On the plasmid stabilization protein ParE, the binder covers a hydrophobic surface made of Leu41 in a helix, Phe45 and Leu48 in a loop, and Ile62 and Phe63 in a strand.

The sequence of ParE, the target, is: MLRLSRAARADLQQVYLQGLELFGSCQADDYIEGLFAKLDLLADFPRLGAARPELSADAHVIFYKSHAILYRIDDADVFVRRIRHALEDWQSDATGVGSSDERSEP

The binder is a nanobody, whose starting sequence is: EVQLVESGGGLVQPGGSLTLSCAASGFTISGTFTAWYRQAPGKKRELVAGVDKPDDTKYMDSVKGRFTISRDNAKNSVYLQMNSLRAEDTAVYYCAAEDNAERNYEYWGQGTLVTVSS

Modelled complex:
Amino acid sequence: MLRLSRAARADLQQVYLQGLELFGSCQADDYIEGLFAKLDLLADFPRLGAARPELSADAHVIFYKSHAILYRIDDADVFVRRIRHALEDWQSDATGVGSSDERSEP
Amino acid sequence: EVQLVESGGGLVQPGGSLTLSCAASGFTISGTFTAWYRQAPGKKRELVAGVDKPDDTKYMDSVKGRFTISRDNAKNSVYLQMNSLRAEDTAVYYCAAEDNAERNYEYWGQGTLVTVSS
């Protein structure tokens, strides 16, 4: 099972909005559809990404095109913490800045 | 040069079997996520079966119990055994690999056609 943090849900909205602004609705829809497909694949294969213990003990990262998906594995379930553009400083988000935002929405 | 080369497609009767093969060159398949996808005419490409490291396998619901993905690291190859084939399995089948160690690298084969028809 895969769950998204509140921050990751907001990140998804930003991915779509930025894509819409820069490339229009067709490309933004295609991008977000592919991102959801990557998340579905991650739910089936939680270890698909790379363990990044240097960022935090339970950190895992997988990329979809220009975005890094920061997540952890909770007893075979996937908890997505952040989805950040690869050119942003997402590694500081991984080292503990987002710990207060670890709840998912139902 | 990185290549994935599929083989084993063809025409088969309903209820028949085929084995698809995917030979990888230019990279080592054992450290990657490897999968078979298919695309029927007018449809989006869909995941059929995948194997991640070390040997975590998953199947789409409609092929469970009929298809088996396997990996032979010595031959740097992945296989899809397809049994009890049905007309709805007719599609072009693609081998894909993802290397997620640093950045997501995706490699795709050219595809092999499977036609299930009487």
């Amino acid at each position: 099972m895969l769950r998204l943090s509140r921050a990751a849900r907001a990140d998804l909205q930003q991915v779509y909005l930025q894509g819409l602004e820069l490339f229009g609705s067709c490309q933004a829809d295609d991008y977000i559809e592919g991102l959801f497909a990557k998340l579905d694949l991650l739910a089936d294969f939680p270890r698909l990404g790379a363990a990044r213990p240097e960022l935090s003990a339970d950190a895992h990262v997988i990329f979809y095109k220009s975005h890094a998906i920061l997540y952890r594995i909770d007893d075979a379930d996937v908890f997505v913490r952040r989805i950040r553009h690869a050119l942003e400083d997402w590694q500081s988000d991984a080292t503990g800045v987002g710990s207060s935002d670890e709840r998912s929405e139902p | 040069e990185v290549q994935l080369v599929e083989s084993g497609g063809g025409l088969v009767q309903p209820g028949g079997s085929l084995t698809l093969s995917c030979a990888a060159s230019g990279f080592t398949i054992s450290g990657t996520f490897t999968a078979w996808y298919r695309q029927a005419p007018g449809k989006k490409r869909e995941l059929v079966a995948g194997v991640d490291k070390p040997d975590d396998t998953k199947y789409m619901d409609s092929v469970k119990g009929r298809f088996t993905i396997s990996r032979d690291n010595a031959k740097n190859s992945v296989y899809l055994q397809m049994n009890s084939l049905r007309a709805e399995d007719t599609a072009v089948y693609y081998c894909a690999a993802e290397d997620n160690a640093e950045r997501n690298y995706e490699y795709w084969g050219q595809g092999t056609l499977v036609t299930v028809s009487s």

Residues are numbered sequentially along each chain, not by an antibody scheme. Every structure and effect described here is computed rather than measured, and comes from comparing predicted complexes.

At the start, the binder's Phe33, in CDR1, rests against target Leu41, Phe45 and Leu48. From CDR2, Asp52, Asp56 and Lys58 gather around target Phe45, while in CDR3 Asn100 meets target Ile62, and Arg103 and Asn104 meet target Phe63. Salt bridges link binder Glu98 and Glu106 to target Lys38, and the framework's Lys44 to target Glu33.

What happens when the binder takes Asp52Ile, Asn100Tyr and Asn104Thr together? The modelled interaction gets weaker. Asp52 and Asn100 originally hydrogen bond to the backbone of target Leu48, and Asn104 to that of target Phe63. Disturbing these bonds may be the cost, but the new design cannot be placed reliably, and no single mutation can be blamed.

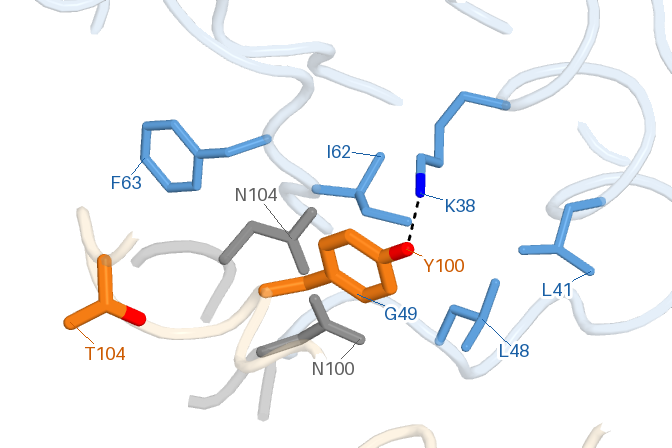
Asn100Tyr and Asn104Thr, with old side chains in gray, new ones in orange, and target residues including Leu48, Ile62 and Phe63 in blue. The close-ups each come from a single predicted structure, whose polar contacts are dashed; the text goes by what most predictions agree on, which may be fewer bonds.

How does the starting design respond to Phe33Met, Gly50Phe and Thr57His? Its predicted interaction becomes much weaker. The aromatic ring that lay against target Leu41, Phe45 and Leu48 is gone, and two CDR2 residues that only grazed Phe45 grow bulkier. Lost packing and crowding are both plausible, though there is no trustworthy structure to decide between them.

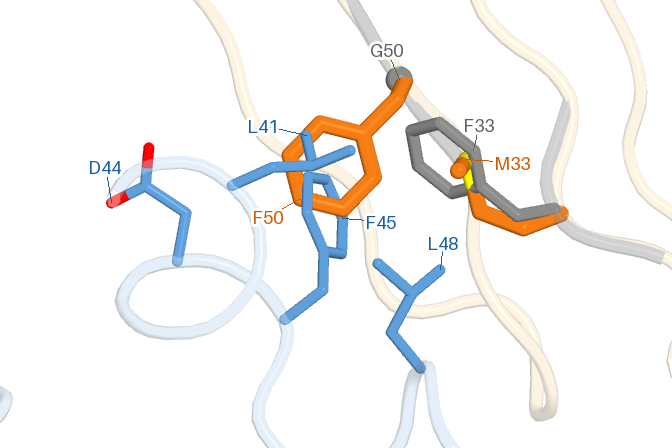
Phe33Met and Gly50Phe beside target Leu41, Asp44, Phe45 and Leu48.

What about Phe33Tyr alone? The modelled interaction weakens. Tyrosine adds only a hydroxyl, but the original ring sits among target Leu41, Phe45 and Leu48, whose side chains offer no hydrogen bonding partner. The new contacts are uncertain, so the idea that this patch disfavors a polar group remains an inference.

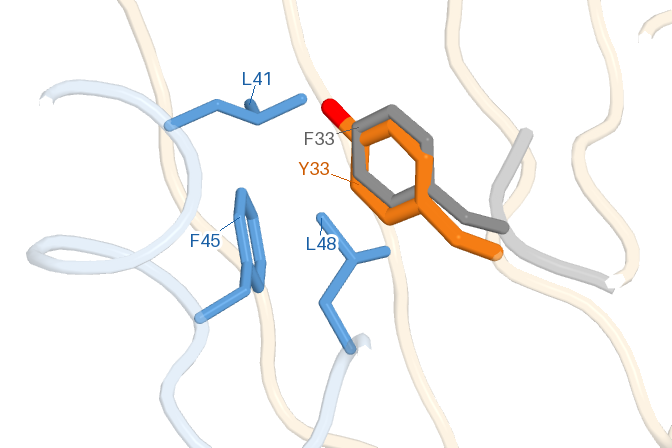
Phe33Tyr with target Leu41, Phe45 and Leu48.

What does Lys58Phe do in CDR2? It leaves the predicted interaction far weaker. Lys58 lies against target Asp44 and Phe45, neighbors that suit a flexible hydrocarbon chain with a positive tip. A rigid, neutral ring may fit them poorly, although the prediction does not settle where it goes.

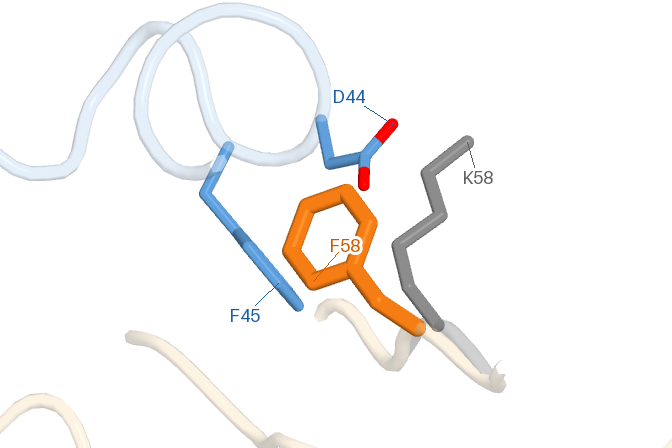
Lys58Phe with target Asp44 and Phe45.

How do Phe33Met, Gly50Met and Asp52Val fare as a group? The computed interaction is weaker than at the start. The design gives up the ring on the hydrophobic patch, enlarges a glycine that brushed target Phe45, and removes the side chain that hydrogen bonded to the backbone of target Leu48. Its binding arrangement is unclear, and the three effects cannot be separated.

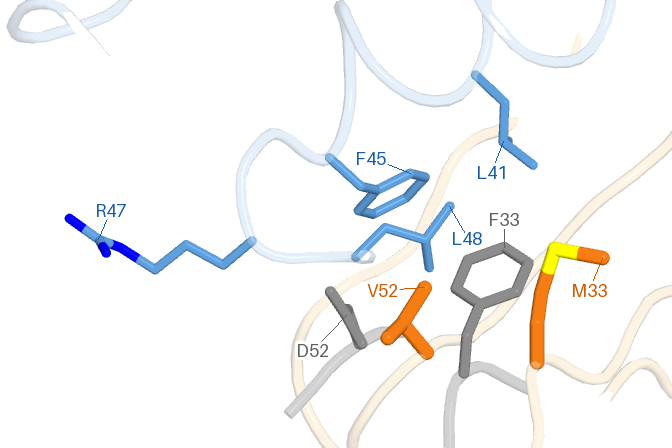
Phe33Met and Asp52Val near target Leu41, Phe45, Arg47 and Leu48.

What follows from Asn104Asp in CDR3? The modelled interaction stays about the same, and the mutation is not kept. Aspartate still lies against target Phe63 and also reaches Tyr64 and Lys65, with its hydrogen bond moving from the backbone of Phe63 to that of Lys65. Binder Asn100 gains hydrogen bonds to target Lys38 and Phe63, while binder Glu106 loses its salt bridge to Lys38. The gains and losses appear to cancel.

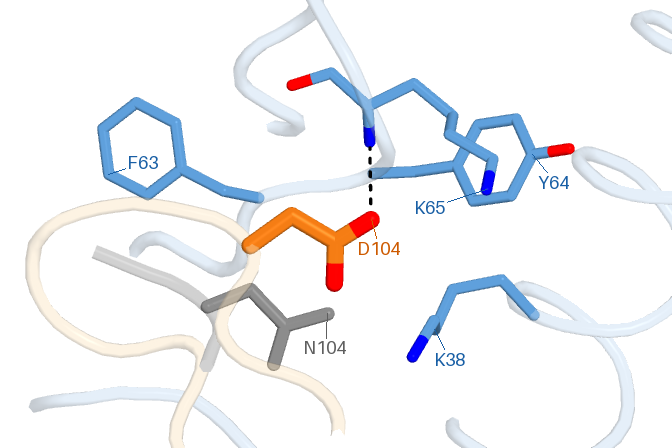
Asn104Asp with target Lys38, Phe63, Tyr64 and Lys65.

Which way does Lys53Tyr move the design? Toward a weaker predicted interaction. In the starting design, this CDR2 lysine donates a hydrogen bond to the backbone of target Arg47. A stiffer tyrosine may be unable to reproduce that reach, but its position is too uncertain to tell.

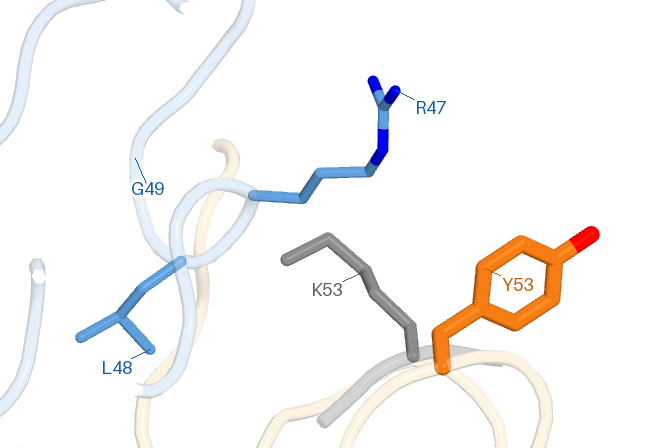
Lys53Tyr beside target Arg47, Leu48 and Gly49.

What is the effect of Thr57Ile, also in CDR2? The modelled interaction gets stronger, and this becomes the best design so far. Threonine only grazed target Phase45's position in the loop, isoleucine has no lasting contact with the target, and binder Lys58 stops touching target Asp44. These contacts do not explain the gain. Ile57 is carried forward.

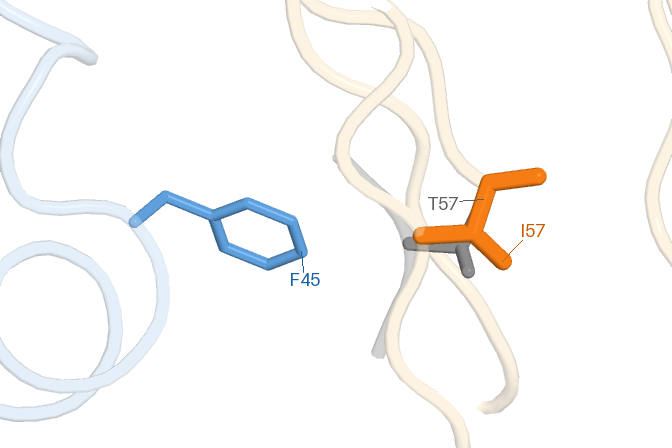
Thr57Ile with target Phe45.

With Ile57 in place, what do Phe33Trp, Asn100Ile and Asn104Val do? They make the computed interaction much weaker. Tryptophan needs more room than phenylalanine among target Leu41, Phe45 and Leu48, and neither new CDR3 side chain can hydrogen bond as Asn100 does to the target backbone. Either change in chemistry could matter, but no dependable arrangement emerges for this design.

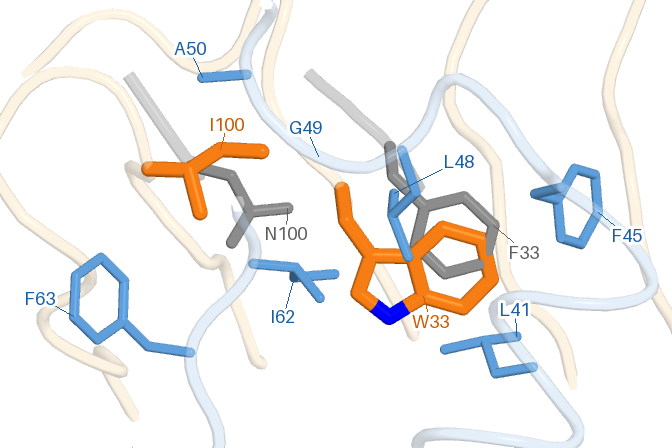
Asn100Ile and Phe33Trp near target Leu41, Phe45, Leu48 and Ile62.

How does Glu106Asp compare with the best design so far? Its modelled interaction is weaker. The salt bridge from this CDR3 position to target Lys38 survives, but binder Asn100 loses its hydrogen bond to the backbone of target Leu48. Aspartate is one carbon shorter, so holding the same partner may pull the loop out of position.

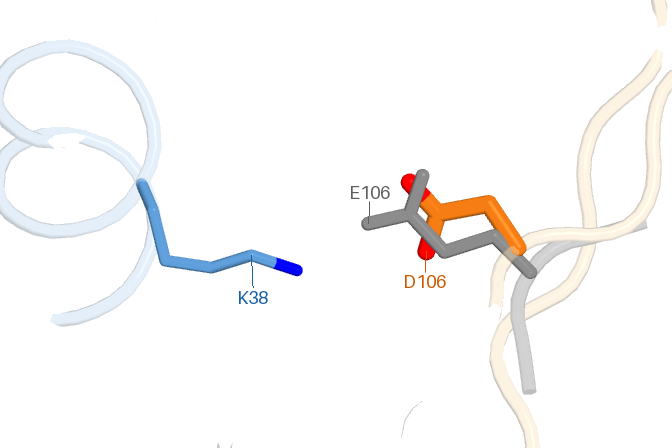
Glu106Asp with target Lys38.

What comes of combining Lys53Leu, Asp56Trp and Lys58Trp? The predicted interaction weakens sharply. In the best design so far, Lys53 has no persistent contact, Asp56 skims target Asp44 and Phe45, and Lys58 rests on Phe45. Three charged CDR2 residues become bulky hydrophobic ones, which may suit this partly charged surface poorly, though their contacts cannot be established.

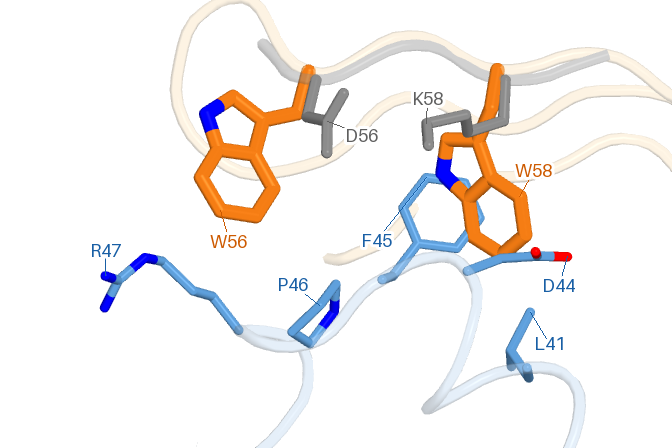
Lys58Trp and Asp56Trp near target Asp44, Phe45, Pro46 and Arg47.

What if Lys53Gly removes that lysine's side chain altogether? A weaker modelled interaction results. Neither the lysine nor the glycine holds a steady contact with the target in this background, so direct contacts offer no explanation. One possibility is that glycine makes CDR2 more flexible and less able to position its other residues.

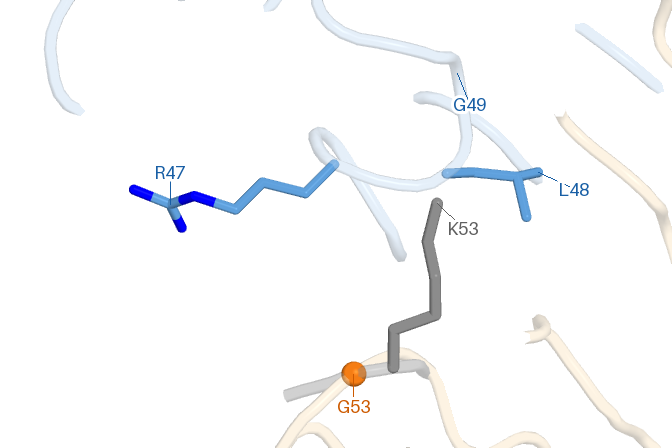
Lys53Gly beside target Arg47, Leu48 and Gly49.

Where do Asp52Glu, Asp56Asn and Lys58Val lead? To a much weaker computed interaction. Asp52 and Lys58 both lie against target Phe45, with Asp56 touching it lightly, and their replacements cannot be located with confidence. Every design that replaces Lys58 has fared much worse, although only Lys58Phe isolates that position.

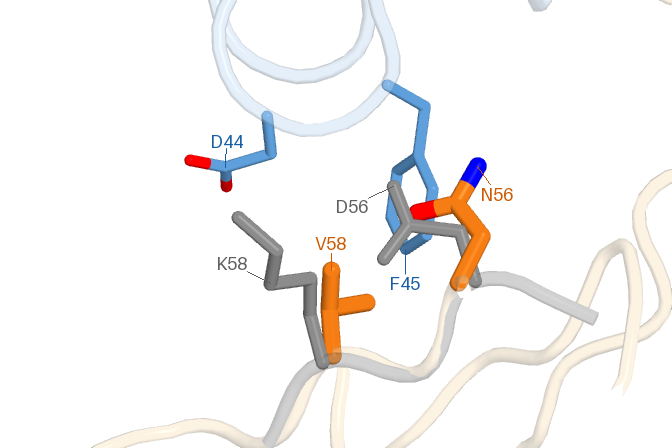
Lys58Val and Asp56Asn with target Asp44 and Phe45.

What happens with Pro54Tyr, Ala101Lys and Glu102Tyr? The modelled interaction strengthens, and all three mutations join Ile57 in the best design so far. Where proline had no stable contact, Tyr54 lies against target Arg47, and binder Asp56 gains a salt bridge to the same arginine. In CDR3, Ala101 and Glu102 only brushed target Ala50 and Phe63, respectively, and their replacements make no lasting contact. Aromatic rings pair well with arginine's flat charged group, so Tyr54 is a plausible contributor, but it is not tested alone.

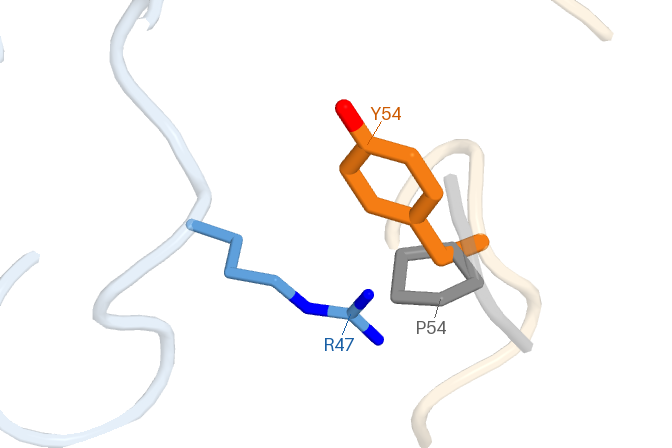
Pro54Tyr with target Arg47.

How does this new design take Asp52Val? The predicted interaction gets weaker. Aspartate here touches target Phe45, whereas valine touches both Phe45 and Leu48, but binder Arg103 loses its contact with target Phe63. The extra hydrophobic contact may shift the binder slightly, at a cost elsewhere in the interface.

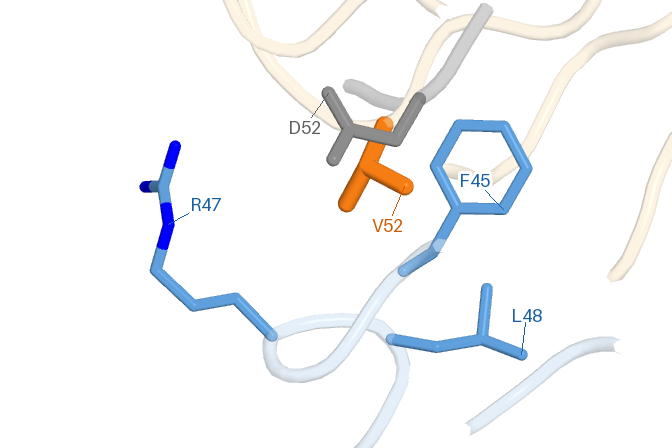
Asp52Val with target Phe45, Arg47 and Leu48.

What does Asn104Ser bring to CDR3? A stronger modelled interaction, so it is kept in the best design so far. Just before this mutation, Asn104 lies against target Lys65 instead of its original partner, Phe63. Serine rests on Phe63 and hydrogen bonds to its backbone. Its short polar side chain may let the loop sit more snugly against the strand.

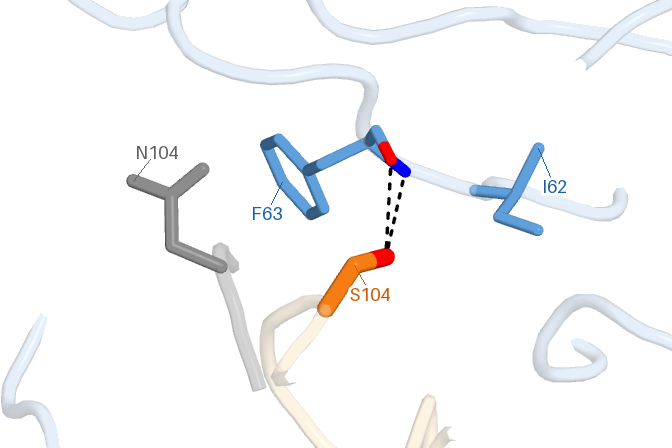
Asn104Ser with target Ile62 and Phe63.

And what does the same exchange do nearby, as Asn100Ser? The computed interaction becomes far weaker. Asn100 hydrogen bonds to the backbone of target Leu48 and lies against Ile62, whereas serine only skims Leu48, Gly49 and Ile62. Serine is probably too short to span the target's loop and strand as the amide does.

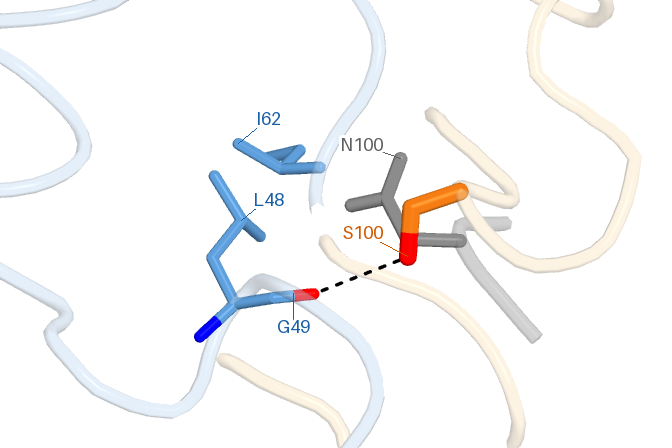
Asn100Ser with target Leu48, Gly49 and Ile62.

What is the result of Asp56Ser, Glu98Ile and Arg103Tyr together? The modelled interaction is much weaker. Tyr103 keeps the contact that arginine made with target Phe63, but the salt bridges from Asp56 to target Arg47 and from Glu98 to target Lys38 give way to glancing contacts. Losing those charge pairs is a likely cause, though none of these mutations is isolated.

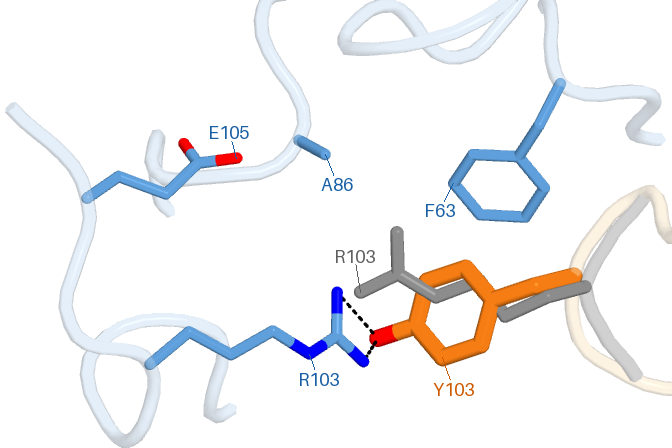
The binder's Arg103Tyr with target Phe63, Ala86, Glu105 and the target's own Arg103.

The best design overall carries Pro54Tyr, Thr57Ile, Ala101Lys, Glu102Tyr and Asn104Ser. Its modelled interaction is much stronger than that of the starting design, and its interface is predicted with moderate confidence.

Its sequence is: EVQLVESGGGLVQPGGSLTLSCAASGFTISGTFTAWYRQAPGKKRELVAGVDKYDDIKYMDSVKGRFTISRDNAKNSVYLQMNSLRAEDTAVYYCAAEDNKYRSYEYWGQGTLVTVSS

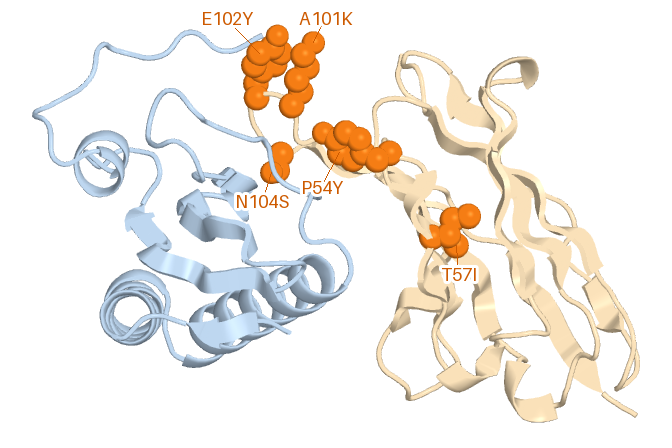
The whole final complex, with ParE in pale blue, the binder in pale orange, and side chains that differ from the start as orange spheres.

The predictions favor a binder that covers ParE's hydrophobic patch with a phenylalanine at position 33 and surrounds it with polar side chains of suitable length. In CDR3, that means asparagine at 100 to reach the backbone of target Leu48, serine at 104 for the backbone of target Phe63, and glutamates at 98 and 106 for target Lys38. In CDR2, they favor Asp52 and Lys58 against target Phe45, and the best design meets target Arg47 with Tyr54 and Asp56, although neither is tested separately. Binder Ile57 and Lys53 are also preferred, for reasons the final contacts leave open.

The predictions argue against adding a hydroxyl at binder position 33, shortening the side chains at 100 or 106, and exchanging the polar and charged contact residues for hydrophobic ones. Even beside exposed phenylalanines on the target, they favor keeping backbone hydrogen bonds and salt bridges over adding nonpolar bulk.